# Mutating a minibinder against ribosomal protein bS6

The target is small ribosomal subunit protein bS6 from the Patescibacteria group.

Target sequence: MIYSQSDMKYELITVLPGDTTPAKKKSATAKIEKIVNILEGKIDKVNDWGKKELAYPIKKNNSGVFLIFDLELSAKAAKELLSKLRIEEELIRHLLIKQR

Starting binder: MTKEERIKKLAKKYGLSVEVATLLAEFFLYGGMYIEYDDEDGEDSIRIYFNPDEEGLKKYPEYAGKSIKIPDKVPKAVLAIILGFADKNQ

The predicted pose of the binder on its target:
């Protein structure tokens, strides 16, 4: 298996508004996958946790649609991904976790 | 219960200061976060970097690029606060 020698494993958790349609969810997933591919990262898995109630409202949403990506990225790619995620209007939250 | 009361309860349960728990909850309202493990001091911990969106940069410009360190023993509780998951056992 050939991939970048400096890549590390990351988990990306994204939250979309709870009223997100299946079409918008698919579009958001594809957009994140495209960003990762442009950054020469690898997507190991995409988990759709579905709609979850939130403990408190986020941007006036009482629920969110959770998409979890298992990624392999260089440190540089991870920083660039964070920069792109902060301007993604369709995400109400993102959390990038570097694995051990 | 109110958001503030929930934050206080979770902070006490997981050994976080109310100030740190509040900061995590408030700052996550404005974008996202990056988390990595930090065991530099011989104690397992996590480091949380703030990744604010445009609104968060305007409101809290001093926190762009800043981070905090918390004990690793509470990562699920921190994630619950950050992600806003309901804690049905509370």
């Amino acid at each position: 298996m050939i991939y970048s020698q400096s890549d590390m494993k990351y988990e990306l958790i994204t939250v979309l508004p709870g009223d997100t349609t299946p079409a918008k969810k698919k579009s958001a997933t594809a957009k994140i996958e495209k960003i990762v591919n442009i950054l020469e990262g690898k997507i190991d898995k995409v988990n759709d946790w579905g709609k979850k109630e939130l403990a408190y409202p986020i941007k006036k949403n009482n629920s969110g649609v959770f998409l979890i990506f298992d990624l392999e990225l260089s440190a540089k790619a991870a920083k660039e991904l964070l920069s792109k995620l902060r301007i993604e209007e369709e995400l109400i939250r993102h959390l990038l976790i570097k694995q051990r | 219960m109110t958001k503030e009361e929930r934050i206080k309860k979770l902070a006490k349960k997981y050994g976080l200061s109310v100030e740190v728990a509040t900061l995590l909850a408030e700052f996550f309202l404005y974008g996202g976060m990056y988390i990595e493990y930090d065991d530099e001091d011989g104690e397992d911990s996590i480091r949380i970097y703030f990744n604010p969106d445009e609104e968060g940069l305007k409101k809290y410009p001093e926190y762009a690029g800043k981070s905090i360190k918390i004990p690793d023993k509470v990562p699920k509780a921190v994630l619950a606060i950050i992600l806003g998951f309901a804690d049905k056992n509370q």

All structures and binding effects here are computed, with each outcome judged from a predicted complex rather than measured.

## Tyr34Met and Pro52Asp

In what direction, if any, would Tyr34Met with Pro52Asp move binding?

Prediction: Sharply downward, so the starting design remains the incumbent, the best so far. Binder Tyr34, on the first strand, lies against target Tyr10, Leu82, Leu96 and Lys98, while Pro52 only grazes target Arg86. The variant cannot be placed reliably on the target. Losing the broad aromatic ring or the rigid proline could be responsible.

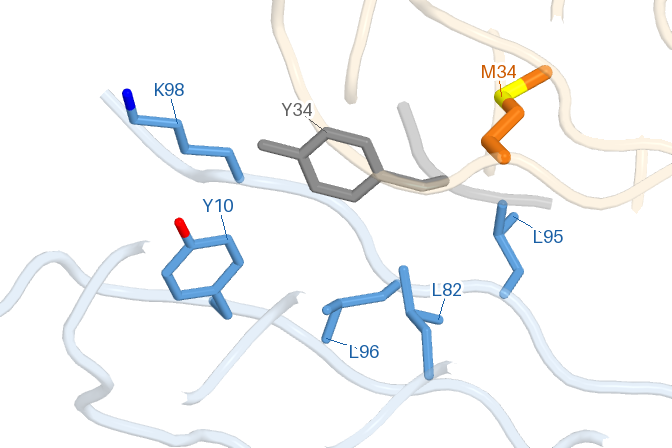
Tyr34Met near target Tyr10, Leu82, Leu96 and Lys98, with the old side chain gray, the new one orange and target residues blue. Only one of the repeated predictions is pictured each time, with dashes for its possible hydrogen bonds; the description keeps to bonds found in a majority of the models.

## Leu29Glu and Phe85Tyr

Which way does affinity move with Leu29Glu and Phe85Tyr?

Prediction: Essentially nowhere; the incumbent stays. In the binder's second helix, Glu29 gives up leucine's contact with target Ile58 but keeps the backbone hydrogen bond to Arg93. In the fourth helix, Tyr85 rests on target Phe66 as phenylalanine does.

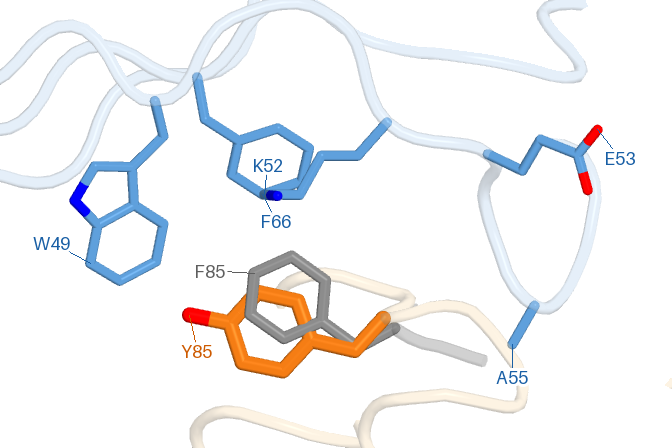
Phe85Tyr with target Trp49, Lys52, Glu53, Ala55 and Phe66.

## Val74Glu

What does Val74Glu do to affinity?

Prediction: It raises it greatly, making this the incumbent. Neither side chain at this loop position steadily touches the target. Elsewhere, binder Gly31 gains a backbone hydrogen bond to target Arg93, binder Leu79 and Ile82 meet target Ile13 and Leu95 respectively, and binder Asp72 loses its salt bridge to Arg100. The effect appears indirect, and the contacts leave its cause open.

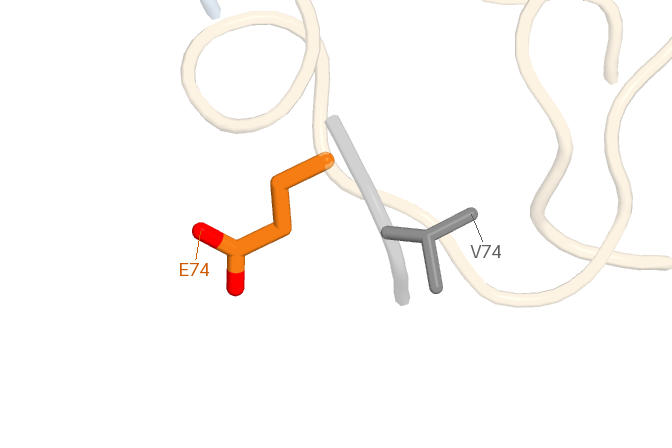
Val74Glu, with the old binder laid onto the new pose and no target residue close enough to draw.

## Met33Trp and Lys88Ile

Which binds more tightly, the incumbent or the variant with Met33Trp and Lys88Ile?

Prediction: The incumbent, by far. Trp33 keeps the binder strand's backbone bonds to target His94 and Leu96 but loses methionine's packing on Leu95. In the terminal loop, Lys88 bonds through its backbone to target Glu53 and touches Ala55, whereas Ile88 holds no steady contact. The pose shifts, perhaps from tryptophan's bulk, the loosened loop or both.

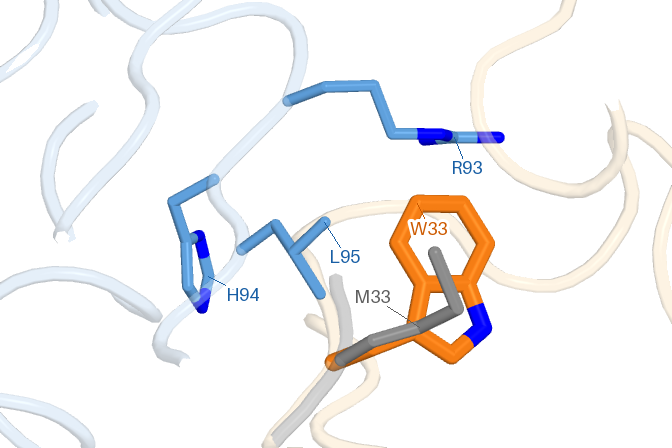
Met33Trp with target Arg93, His94 and Leu95.

## Gly32Asp

If we introduce Gly32Asp, does binding go down?

Prediction: No, it goes up, and this variant becomes the incumbent. Glycine, on the binder's first strand, scarcely reaches target Arg93 and His94. Aspartate forms a salt bridge with Arg93, lies against His94 and hydrogen-bonds to its backbone. A short polar side chain seems to fill an unused spot.

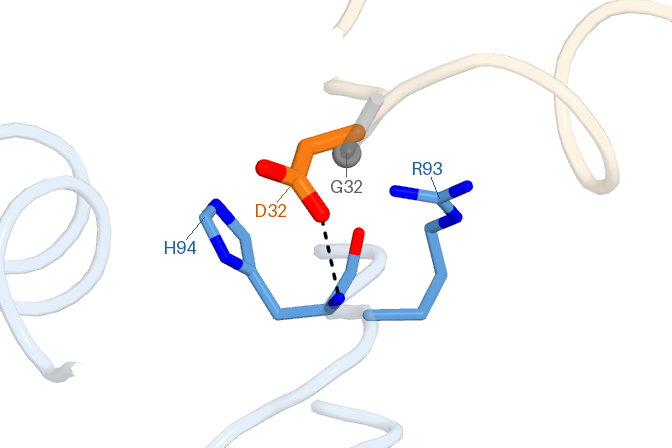
Gly32Asp with target Arg93 and His94.

## Leu23Ala and Asp32Gly

In what direction, if any, would Leu23Ala with Asp32Gly shift binding?

Prediction: Steeply downward; the incumbent stays. Glycine surrenders aspartate's hold on target Arg93 and His94. Binder position 23 has no steady target contact with either side chain, though shrinking it might disturb how the second helix packs within the binder.

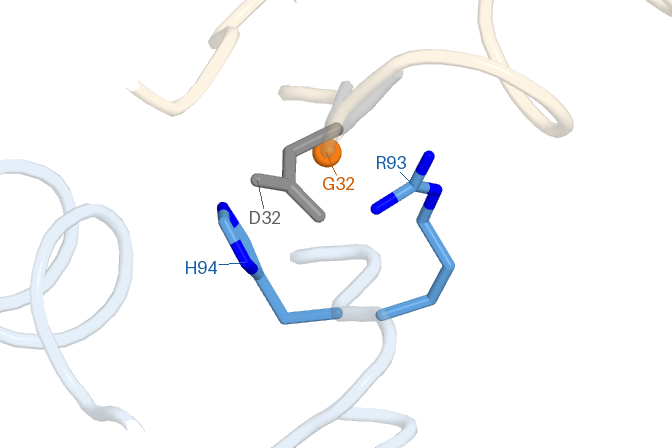
Asp32Gly with target Arg93 and His94.

## Asp53Glu and Ala86Asp

Which direction does affinity take with Asp53Glu and Ala86Asp?

Prediction: Far downward; the incumbent stays. Binder loop residue Asp53 touches target Lys59 and pairs with Arg93, and the longer glutamate forms salt bridges to both. However, Asp86 in the fourth helix loses alanine's backbone bond to target Ala55, and the pose shifts. The extra salt bridge apparently cannot compensate, though neither mutation is isolated.

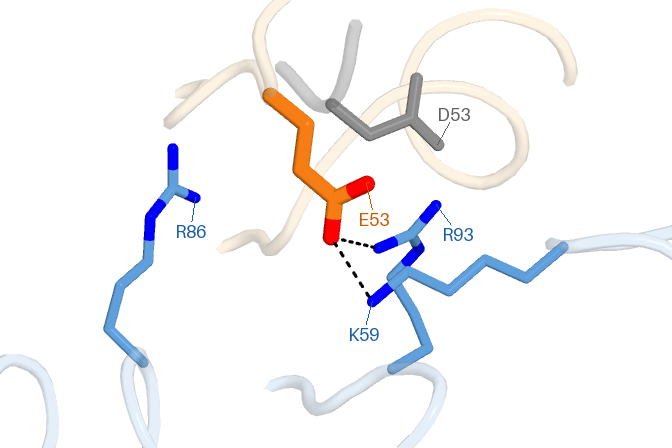
Asp53Glu with target Lys59, Arg86 and Arg93.

## Asp32Asn

What does Asp32Asn do to affinity?

Prediction: It leaves it about unchanged, and the incumbent keeps aspartate. Asparagine loses the salt bridge to target Arg93 but still lies against His94 and bonds to its backbone. This suggests that shape and hydrogen bonding matter more here than charge.

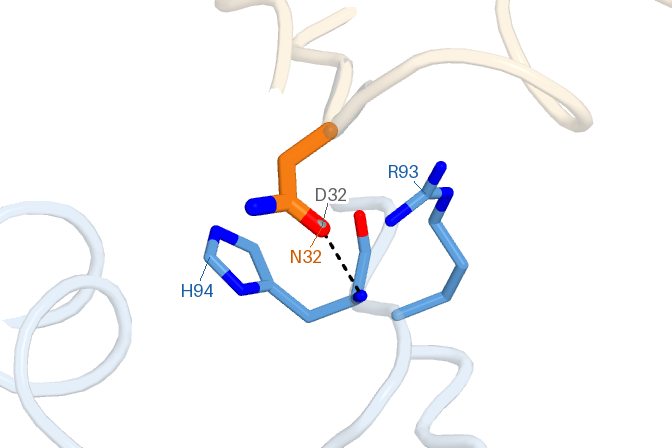
Asp32Asn with target Arg93 and His94.

## Lys73Asp

Which binds more tightly, the Lys73Asp variant or the incumbent?

Prediction: Neither; they look equivalent, so the incumbent stays. The binder's loop lysine only brushes target Arg100, and aspartate makes no steady contact. Reversing the charge probably matters little so far out on the rim.

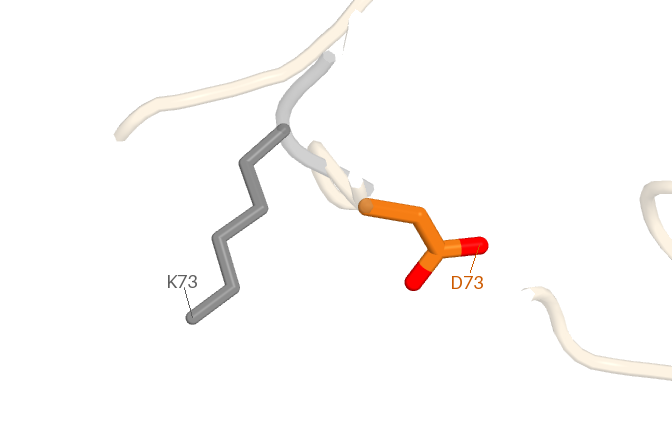
Lys73Asp, with no target residue close enough to draw.

## Leu79Lys

If we introduce Leu79Lys, does binding drop?

Prediction: No, it holds steady, and the incumbent stays. Leucine, in the binder's fourth helix, touches target Ile13. Lysine keeps that contact, reaches Ile97 and forms a salt bridge with Glu11. The cost of shielding its charge from water may cancel these gains.

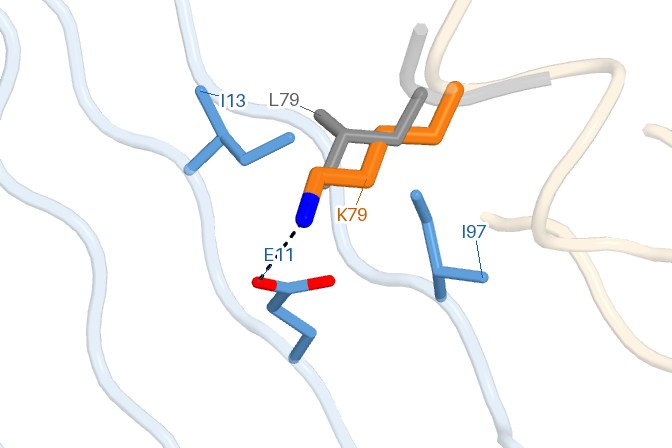
Leu79Lys with target Glu11, Ile13 and Ile97.

## Leu83Asn and Ala86Tyr

In what direction, if any, would Leu83Asn with Ala86Tyr move binding?

Prediction: Downward; the incumbent stays. Binder Leu83 nestles against target Trp49 and Phe66. Asparagine keeps Trp49 and hydrogen-bonds to Lys52 but loses Phe66, while Tyr86 preserves the backbone bond to target Ala55. A polar group may suit this aromatic patch poorly, or tyrosine may be too large.

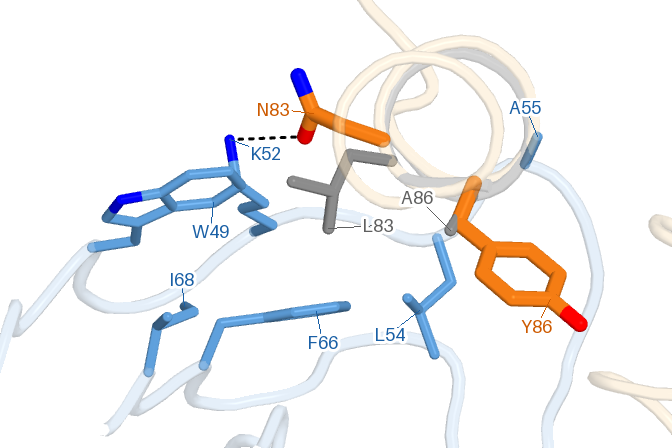
Leu83Asn and Ala86Tyr with target Trp49, Lys52, Leu54, Ala55, Phe66 and Ile68.

## Tyr37Phe

Which way does affinity move with Tyr37Phe?

Prediction: It stays put, as does the incumbent. Removing the hydroxyl from this binder strand residue costs a hydrogen bond to target Arg100, but the ring still rests there and also meets Ile97 and Lys98. The hydroxyl looks dispensable.

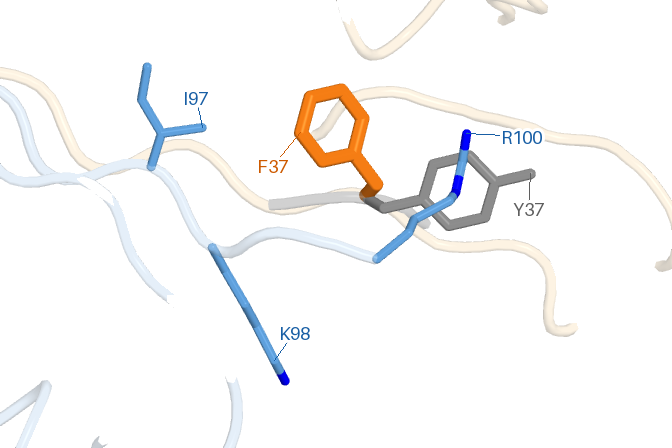
Tyr37Phe with target Ile97, Lys98 and Arg100.

## Leu29Asp and Ala86Phe

What do Leu29Asp and Ala86Phe do to affinity?

Prediction: They lower it greatly; the incumbent stays. Binder Asp29 loses both leucine's packing on target Tyr56 and the backbone bond to Arg93, a bond that glutamate preserves in the earlier variant. Phe86 keeps its bond to target Ala55 and adds contact with Ile58. Every replacement of Ala86 accompanies a decline, but always with a second mutation.

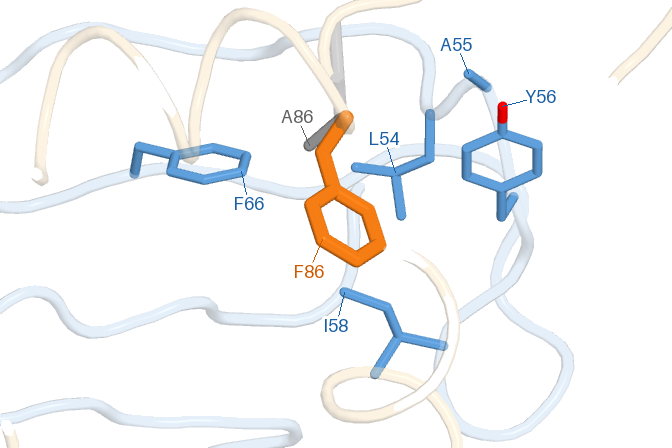
Ala86Phe with target Leu54, Ala55, Tyr56, Ile58 and Phe66.

## Met33Leu and Leu79Ala

Which binds more tightly, the incumbent or the variant with Met33Leu and Leu79Ala?

Prediction: The variant, which becomes the incumbent. Like methionine, binder Leu33 pairs with the backbone of target His94 and Leu96 and sits against Leu95. Ala79 trades contact with target Ile13 for Ile97. Elsewhere, binder Arg6 and Asp32 gain hydrogen bonds to target Tyr56 and His94 respectively. The compact side chains may let the surfaces settle together, but neither earns the credit alone.

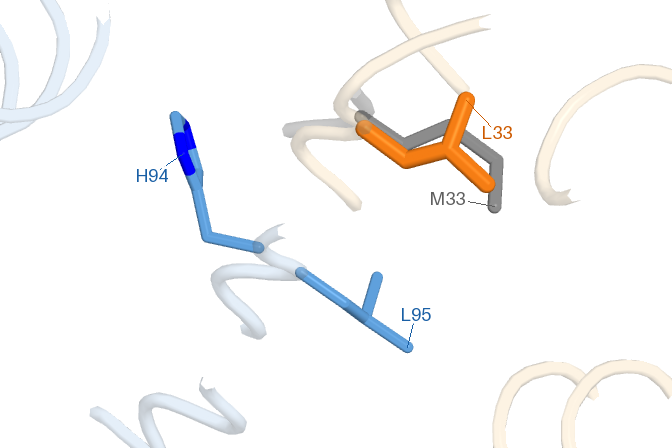
Met33Leu with target His94 and Leu95.

## Asp32Gly

If we now introduce Asp32Gly alone, does binding go down?

Prediction: Yes, it drops; the incumbent stays. Glycine forfeits the salt bridge to target Arg93 and the packing and hydrogen bonds at His94. Given asparagine's result, the His94 contacts are probably the greater loss.

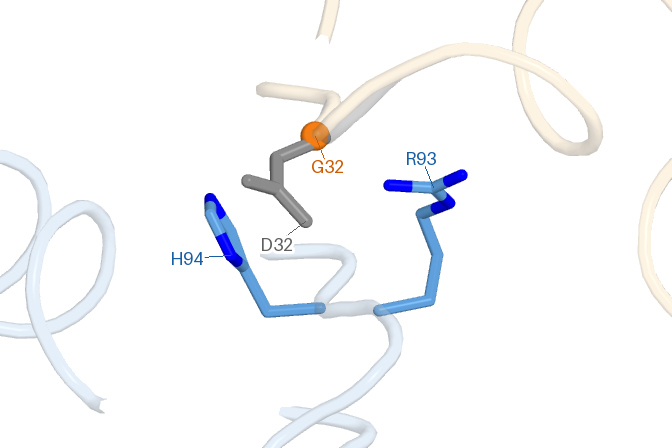
Asp32Gly with target Arg93 and His94.

## Asp44Asn and Pro75Gln

In what direction, if any, would Asp44Asn with Pro75Gln move binding?

Prediction: Downward; the incumbent stays. Binder loop residue 44 exchanges its salt bridge to target Arg100 for a hydrogen bond. In the fourth helix, Pro75 skims target Ile97 and Lys98, while glutamine bonds to the Arg100 backbone. Losing either the charge or proline's rigidity could outweigh that addition.

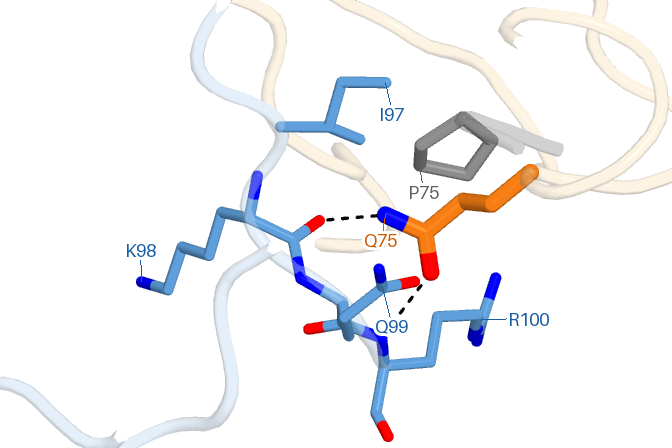
Pro75Gln with target Ile97, Lys98, Gln99 and Arg100.

## What bS6 wants from a binder

The best design carries Gly32Asp, Met33Leu, Val74Glu and Leu79Ala. It is predicted to bind far better than the start, with a confidently modelled interface.

Final binder: MTKEERIKKLAKKYGLSVEVATLLAEFFLYGDLYIEYDDEDGEDSIRIYFNPDEEGLKKYPEYAGKSIKIPDKEPKAVAAIILGFADKNQ

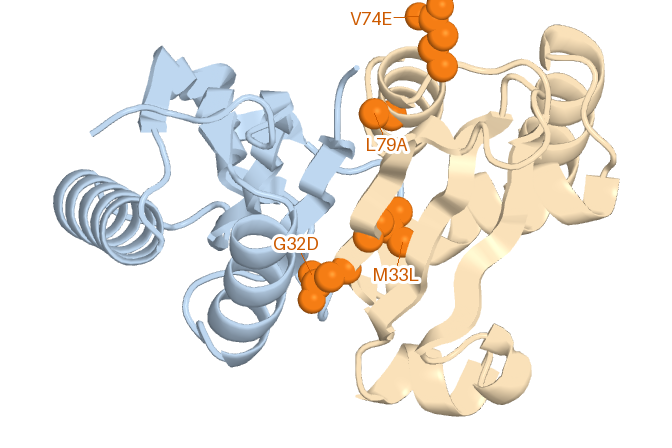
The whole final complex, with the target pale blue, the binder pale orange and side chains that differ from the start as orange spheres.

The predictions favor a binder strand that pairs through positions 33 and 35 with the backbone of target His94, Leu96 and Lys98. Along that strand they favor aspartate or asparagine at 32, a medium hydrophobic side chain at 33, and aromatic rings at 34 and 37. Around it, the best model has Leu83 against target Ile13, Trp49 and Leu95, backbone bonds from 29, 86 and 88, and aspartates at 44 and 53 facing target Arg100 and Arg93. Glutamate at 74 helps without steady contact, and position 79 accepts varied side chains.

The clearest thing the predictions disfavor is glycine at 32. Evidence from paired mutations also cautions against tryptophan at 33, aspartate at 29, asparagine at 83, anything larger than alanine at 86, and replacing Tyr34, Asp44, Lys88 or the prolines at 52 and 75. An added salt bridge does not by itself assure better predicted binding.